Scientist: The target is a HicB family antitoxin from a Bacteroidota type II toxin-antitoxin system: MTRYLIIYEKGADGYSAYVPDLPGCTSAGATKKEVEQNIVEAIRLHIEMMIESGYPIPEANSESEMLVLA

The starting binder is a nanobody: ELQLVESGGGLVQAGGSLTVSCAASGRTSSIKHMGWSRQAPGKERELVAGISKKGVTFYADSVKGRFTISRDNAKNTLYLQMNSLKPEDTAMYYCAAIVLLDPDDEDGPKRGYWGQGTQVTVSG

Co-folded model of the target and the binder:
């Protein structure tokens, strides 16, 4: 069971997502729900191709933290 | 069984463009993902790009912005458009397909297939 961090970014015209521990694994779309669905599919595509190609699964080493500034 | 045949490789000058393609035949209905890997002389094979049945893609950082993967599901053909080619892109390019062993179980066991490859040589 591997847990990859997903970062969502809200832009002027929609959302994008990327996965810090899987370089090149990104998604973009008009709504967050669309981007959530697409980034999950992109992660599965990436990992399943690595498995079937015999590569080790990348480590999930990223963490996130929200700093509150008053 | 599933068969993958690459074509379109060749010699191109640095800065040039080339498209390689891959025709899939046989049991193509079970294909979940397709992609490209490459192997340069004396190097390990590396994943270059992948595309899902729905058109979601990934690219290796070394080719992002220069290469475009696409697939035509009706023709069972995979493409890789390569622009701004560099000598370090010289490699044998292999088509890959990841198939579901049970087409009704998307999370079930999968199997990889590869073609024989097509040579891309970038000079200059």
């Amino acid at each position: 069971m591997t847990r990859y961090l997903i970062i969502y970014e809200k832009g002027a015209d929609g959302y994008s997502a990327y996965v810090p521990d899987l370089p090149g694994c990104t998604s973009a779309g008009a709504t967050k729900k669309e981007v959530e669905q697409n980034i999950v599919e992109a992660i599965r595509l990436h990992i399943e191709m690595m498995i079937e190609s015999g590569y080790p699964i990348p480590e999930a080493n990223s963490e996130s933290e929200m700093l509150v500034l008053a | 069984e599933l068969q993958l045949v690459e074509s379109g490789g060749g010699l191109v000058q640095a800065g040039g463009s080339l498209t390689v393609s891959c025709a899939a035949s046989g049991r193509t209905s079970s294909i979940k993902h397709m992609g490209w890997s490459r192997q340069a002389p004396g190097k390990e094979r590396e994943l270059v790009a992948g595309i899902s049945k729905k058109g979601v893609t990934f690219y290796a950082d070394s080719v992002k912005g220069r290469f475009t993967i696409s697939r035509d599901n009706a023709k069972n053909t995979l493409y890789l458009q390569m622009n701004s080619l560099k000598p370090e892109d010289t490699a044998m390019y292999y088509c890959a397909a990841i198939v579901l062993l049970d087409p009704d179980d998307e999370d079930g066991p999968k199997r990889g297939y590869w073609g024989q490859g097509t040579q891309v040589t970038v000079s200059g």

Where do they meet?

Colleague: Mostly along a target helix, where Leu45 and Met49 form a hydrophobic patch bordered by Glu41, Glu48 and Glu52. The binder's His33, Phe58 and Ile98 cover that patch, its Lys32, Lys54 and Lys110 pair with glutamates, and its framework meets target Tyr55 in a loop. Numbering is sequential along each chain. All structures and binding effects here are computed, not measured, and may be mistaken.

Scientist: What does K54R do in CDR2?

Colleague: It is predicted to improve binding and enters the parent sequence. Lys54 forms a salt bridge with target Glu41, whereas arginine keeps the charge but only grazes that residue. The contacts don't explain the gain.

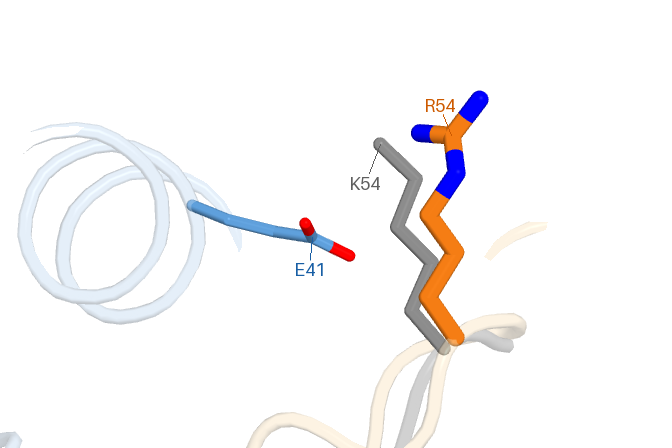
K54R beside target Glu41, with the old side chain gray, the new one orange and target residues blue. Throughout, dashed lines are the polar contacts of just the one model drawn; the description keeps to bonds found in a majority of the models.

Scientist: And F58Y, in the same loop?

Colleague: Computed binding goes down, so Phe58 stays. Phenylalanine rests against target Leu45, His46 and Met49, while tyrosine trades Met49 for Gly24. Binder Trp114 also loses target Glu52. The added hydroxyl may shift the ring away from its hydrophobic seat.

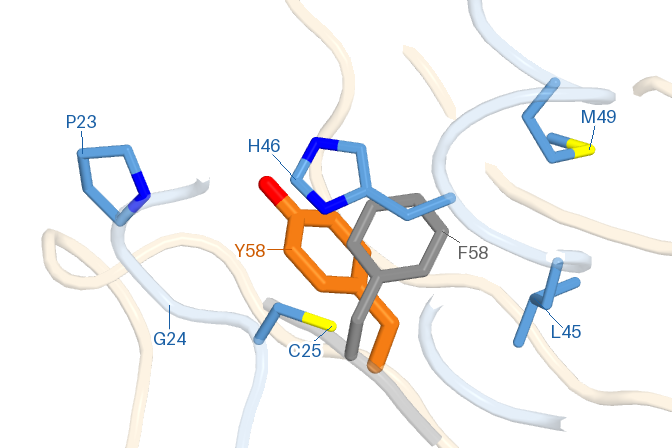
F58Y among target Gly24, Leu45, His46 and Met49.

Scientist: What about S29F/H33Y/M34S in CDR1?

Colleague: That design is expected to hurt and is dropped. Tyr33 keeps the histidine's contact with target Leu45 and Glu48 and adds Arg44, but lacks its hydrogen bond to Glu48. Binder Asp107 loses its salt bridge to Arg44. Before and after, position 29 has no stable contact and 34 only brushes target Met49. No single change can be blamed.

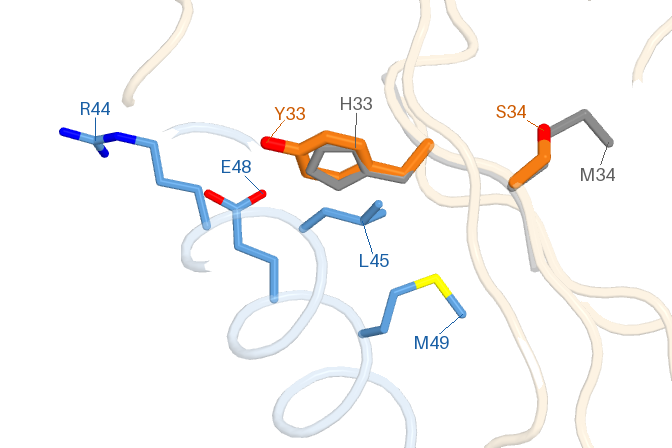
H33Y/M34S near target Arg44, Leu45, Glu48 and Met49.

Scientist: Does reversing a CDR3 charge with R111E matter?

Colleague: Computed binding is about level, and the parent sequence keeps Arg111. Either side chain only skims target Glu52, probably too loosely for charge to count, though binder Val56 loses contact with target Asn38.

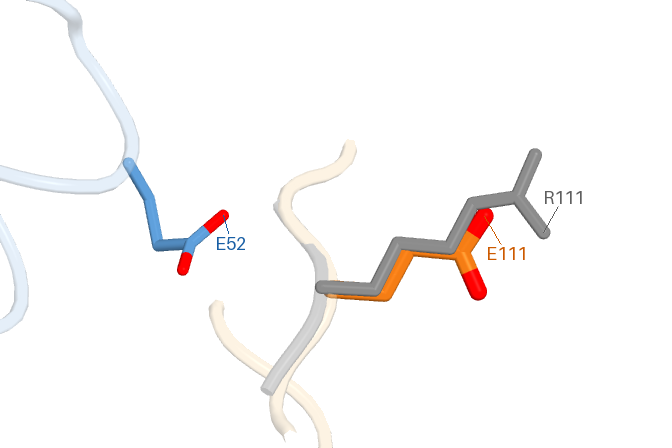
R111E beside target Glu52.

Scientist: How does F58H fare?

Colleague: It is computed to be strongly unfavorable. The binder can no longer be placed reliably, so there are no new contacts to read. A smaller, more polar ring presumably suits target Leu45 and Met49 less well than phenylalanine.

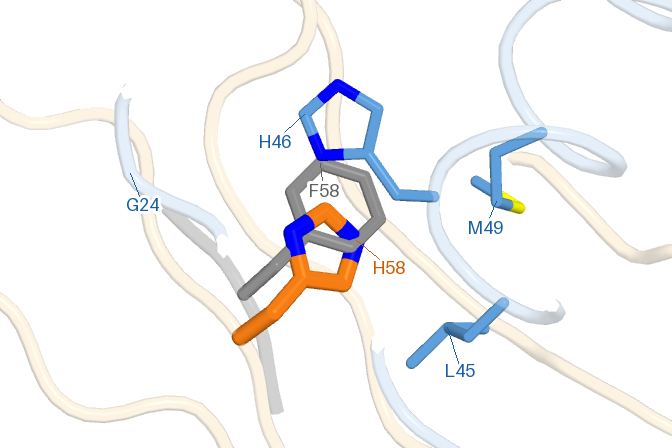
F58H with target Gly24, Leu45, His46 and Met49.

Scientist: And H33K/R54K/K110T?

Colleague: Computed binding falls sharply, with no dependable arrangement of the complex. In the parent sequence, His33 hydrogen-bonds to target Glu48 and Lys110 forms a salt bridge with it, while Arg54 hardly reaches target Glu41. Disturbing the partners of Glu48 may be costly, but the changes aren't separated.

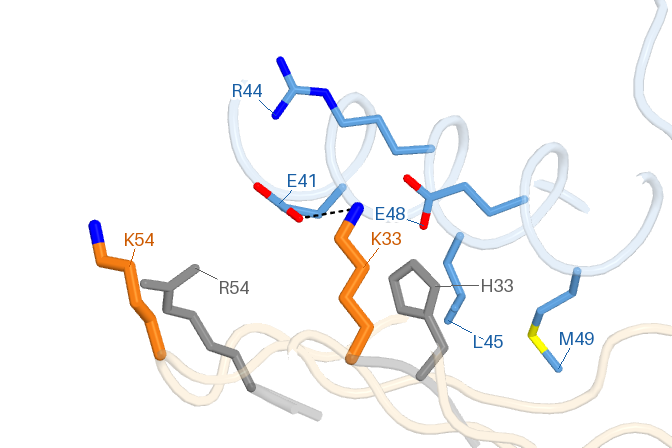
H33K/R54K near target Glu41, Leu45 and Glu48.

Scientist: What happens with H33D/G35Y?

Colleague: The pair is predicted to impair binding severely, and the binder's position becomes uncertain. Aspartate would put a negative charge where histidine bonds to target Glu48. Tyrosine would add bulk where glycine sits just within reach of target Met49. Repulsion and crowding are both plausible.

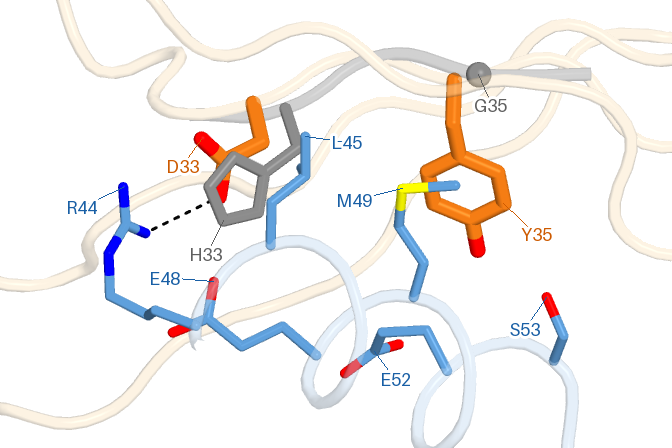
H33D/G35Y facing target Leu45, Glu48, Met49 and Glu52.

Scientist: How about K32N/F58M/R111G?

Colleague: It is expected to hurt a great deal. Asn32 cannot keep the lysine's salt bridge to target Glu48, and Met58 holds target Leu45 and His46 but lets go of Met49. Position 111 stays marginal, and binder Trp114 loses target Glu52. Weaker charge pairing and thinner hydrophobic cover could both contribute.

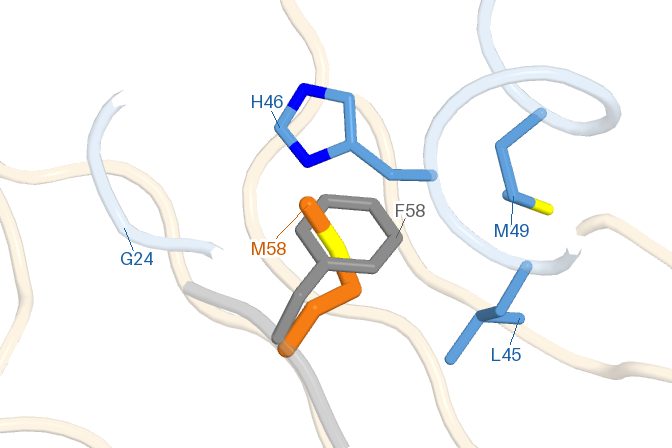
F58M against target Leu45, His46 and Met49.

Scientist: What does H33N do alone?

Colleague: It is computed to be unfavorable, so His33 stays. Asparagine still touches target Leu45 and hydrogen-bonds to Glu48, but no longer lies snugly against that glutamate, which binder Ile98 now contacts. This suggests that the ring's surface matters as well as the hydrogen bond.

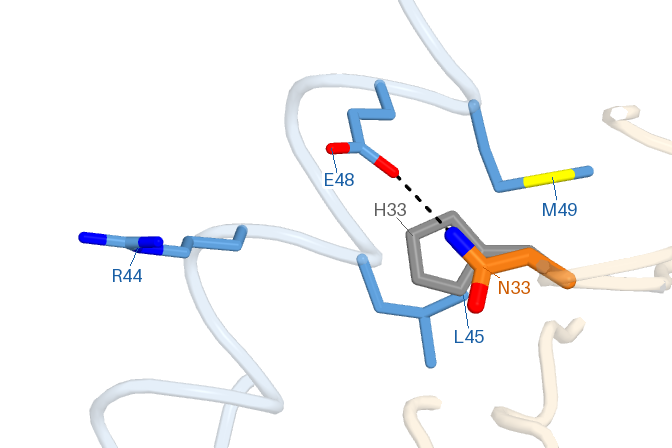
H33N beside target Leu45 and Glu48.

Scientist: And T57S/G112A?

Colleague: Computed binding goes up, and both changes join the parent sequence. Position 57 remains at the fringe of target Thr26, Ala42 and Leu45. In CDR3, Ala112 leans on target Glu52, replacing the glycine's backbone hydrogen bond. Binder His33 gains target Met49. The framework contacts shift too: Ser37 hydrogen-bonds to target Tyr55, binder Arg45 and Glu46 lose their backbone bonds to it, and binder Leu47 leaves target Met50. The gain may reflect this overall resettling, and neither change can take sole credit.

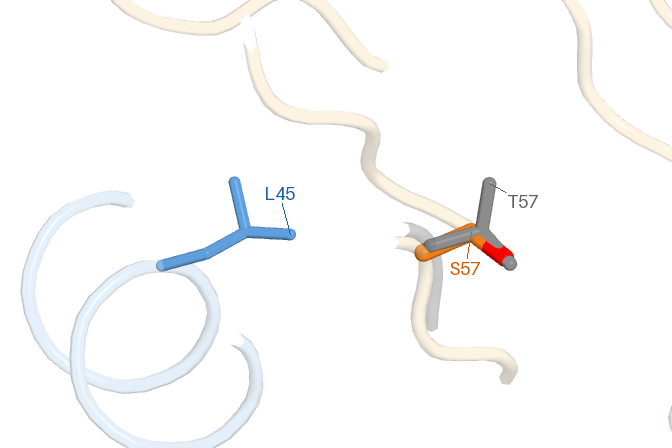
T57S near target Leu45.

Scientist: What comes of H33Y/S52N/Y59S?

Colleague: This design is predicted to improve binding and becomes the parent sequence. Tyr33 covers target Leu45 and Met49 and hydrogen-bonds to Glu48, as histidine does, but also lies against Glu48. Asn52 keeps the serine's hydrogen bond to target Glu41 with less close contact, and Ser59 gives up a backbone bond to target Gly24. Binder Arg45 settles against target Tyr55, while Arg54 and Lys110 fit less closely against Glu41 and Glu48, respectively. Tyr33 lacks its hydrogen bond in S29F/H33Y/M34S, so its value may depend on its surroundings, although it is never changed in alone.

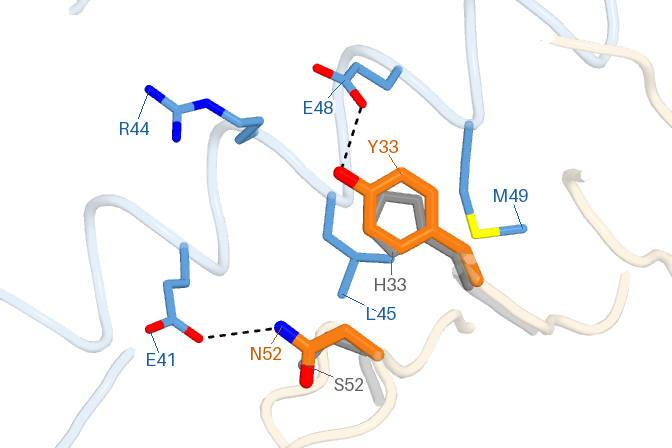
H33Y/S52N with target Glu41, Leu45, Glu48 and Met49.

Scientist: How does Y33M/I51F/S59I compare?

Colleague: Computed binding drops steeply, leaving no trustworthy placement. Methionine lacks the ring and hydroxyl that Tyr33 presents around target Glu48. Ile51 and Ser59 scarcely meet the target, so larger residues there might disturb CDR2 itself, but the cause is unresolved.

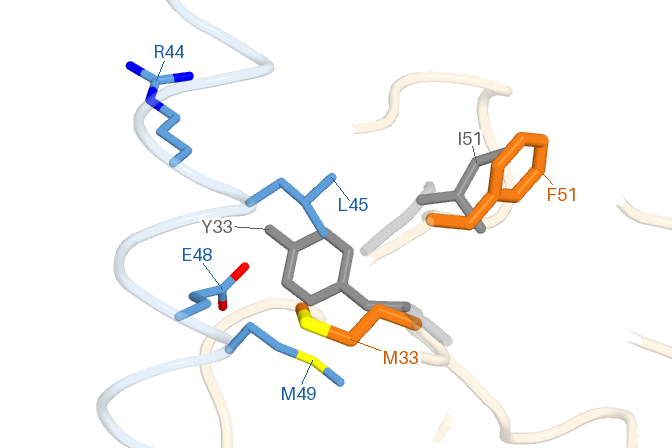
Y33M/I51F near target Leu45, Glu48 and Met49.

Scientist: And Y33S/N52S/R54K?

Colleague: That is computed to be highly unfavorable. Ser33 hardly reaches the patch tyrosine covers, and Ser52 loses the hydrogen bond to target Glu41. Arg54, which in this parent sequence bonds to target Asn38 and forms a salt bridge with Glu41, gives way to a lysine with no lasting contact. Binder Lys64 also loses target Thr26, and binder Arg45 loosens from Tyr55. Closer contact of Lys32 and Lys110 with target Glu48 apparently cannot compensate.

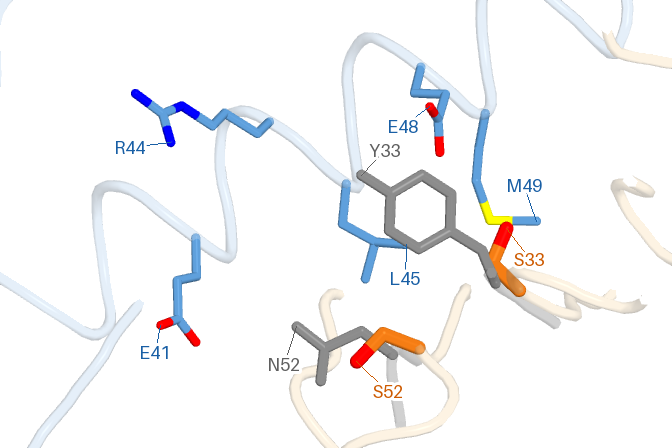
Y33S/N52S facing target Glu41, Leu45, Glu48 and Met49.

Scientist: What about adding a charge with S57D?

Colleague: It is predicted to be roughly neutral, and Ser57 stays. Both residues only brush target Thr26, Ala42 and Leu45, which may explain the tolerance. Binder Lys64 picks up target Gly24 without evident benefit.

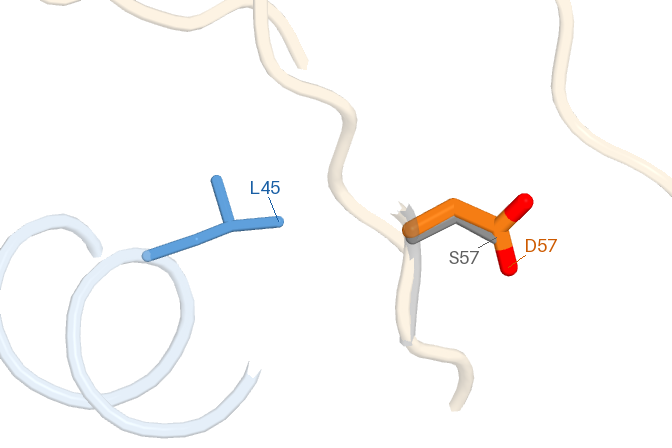
S57D near target Leu45.

Scientist: What does N52K/F58K do?

Colleague: It is expected to hurt badly, and no reliable complex emerges. Lysine might seem a match for target Glu41, the hydrogen-bond partner of Asn52. But replacing Phe58 would put a charge against target Leu45 and Met49, where shedding its water is probably expensive. Either change could contribute.

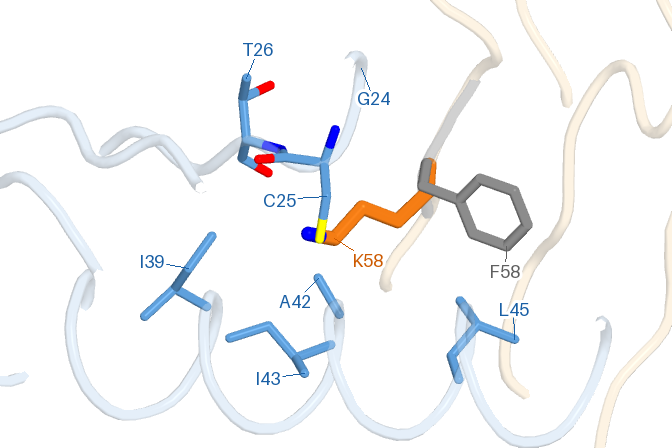
F58K, with the variant laid onto the parent sequence's pose, near target Gly24, Thr26, Ala42 and Leu45.

Scientist: And K110T by itself?

Colleague: It is predicted to impair binding. Lys110 forms a salt bridge with target Glu48 and rests on Glu52, whereas threonine only hydrogen-bonds to Glu52. Binder Arg45 loses target Tyr55 and Ala112 loses Glu52, although binder Leu47 gains target Met50 and Tyr55, and Ser59 bonds to target Gly24. A long, positive side chain seems better suited to this acidic edge.

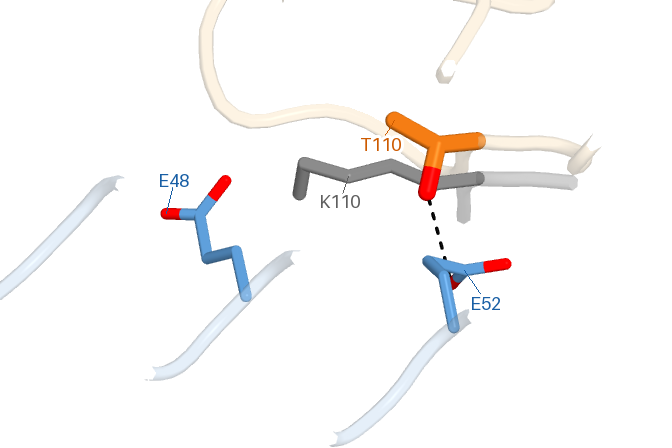
K110T beside target Glu48 and Glu52.

Scientist: How about Y33N/S57T/I98V?

Colleague: Computed binding goes down. Asn33 retains target Leu45, Met49 and the hydrogen bond to Glu48, but loses tyrosine's close fit against that glutamate. Val98 keeps target Glu52 but falls short of Met49, and position 57 remains peripheral. Binder Lys32 and Lys110 close in on Glu48, and Leu47 on target Met50. Even so, the smaller side chains probably leave the helix less well covered.

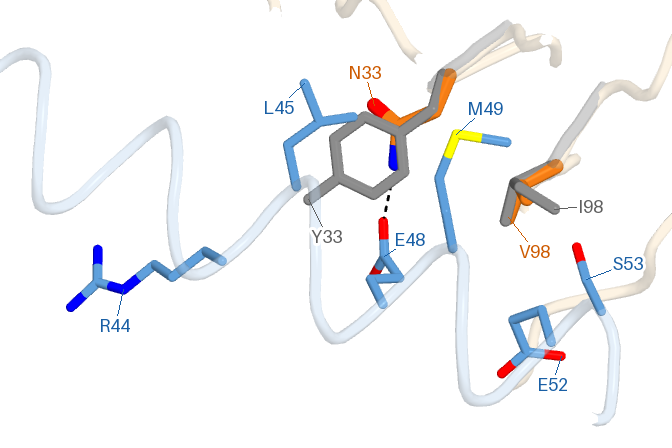
Y33N/I98V with target Leu45, Glu48, Met49 and Glu52.

Scientist: And F58Q?

Colleague: It is computed to be very unfavorable, with the binder's placement left in doubt. Glutamine's flexible, polar side chain is probably a poor substitute for a flat, nonpolar ring against target Leu45, His46 and Met49.

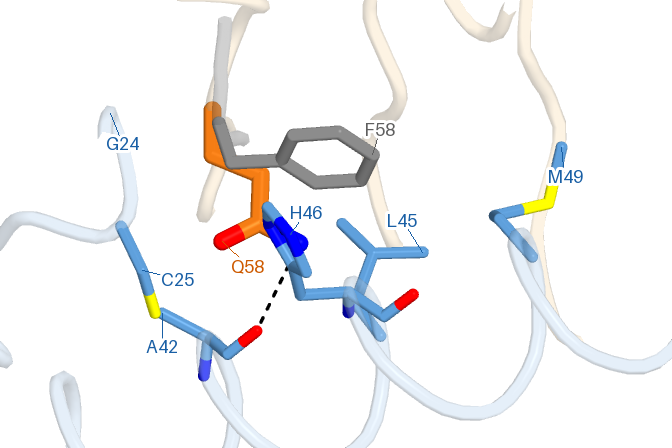
F58Q among target Gly24, Leu45, His46 and Met49.

Scientist: Which design comes out best overall?

Colleague: The one carrying H33Y/S52N/K54R/T57S/Y59S/G112A. Its predicted binding is far better than that of the starting nanobody, and its interface is modelled with confidence. Its sequence is: ELQLVESGGGLVQAGGSLTVSCAASGRTSSIKYMGWSRQAPGKERELVAGINKRGVSFSADSVKGRFTISRDNAKNTLYLQMNSLKPEDTAMYYCAAIVLLDPDDEDGPKRAYWGQGTQVTVSG

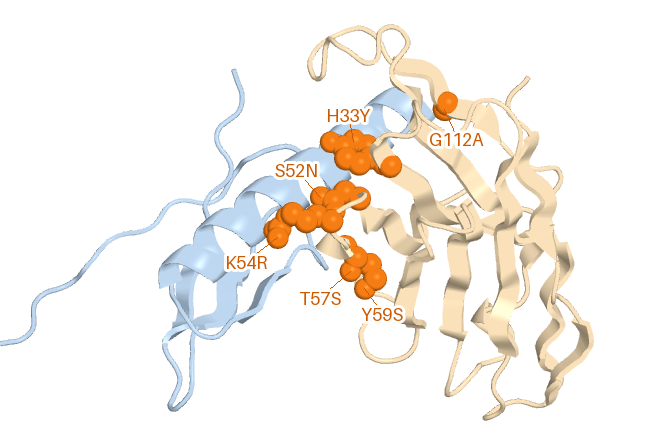
The whole final complex, with the target pale blue, the binder pale orange and side chains that differ from the start as orange spheres.

Scientist: So what does this target want from a binder?

Colleague: The predictions favor aromatic cover over target Leu45 and Met49. The clearest case is binder Phe58, where tyrosine, histidine and glutamine each lower computed binding on their own. At binder position 33 they favor a ring that also hydrogen-bonds to target Glu48, tyrosine in the best design. Binder Ile98 and Leu47 complete the cover of Met49.

Around that patch, they favor positive or hydrogen-bonding partners for the target's glutamates: Lys32 and Lys110 for Glu48, and Asn52 and Arg54 for Glu41. Of these, only positions 54 and 110 are supported by single changes. In the best design, binder Ala112 also meets target Glu52, and framework Ser37, Arg45 and Leu47 hold target Tyr55.

Peripheral binder positions 57 and 111 appear to tolerate a negative charge. The predictions argue against polar or charged replacements at 58, small or charged residues at 33, and giving up the salt bridge at 110.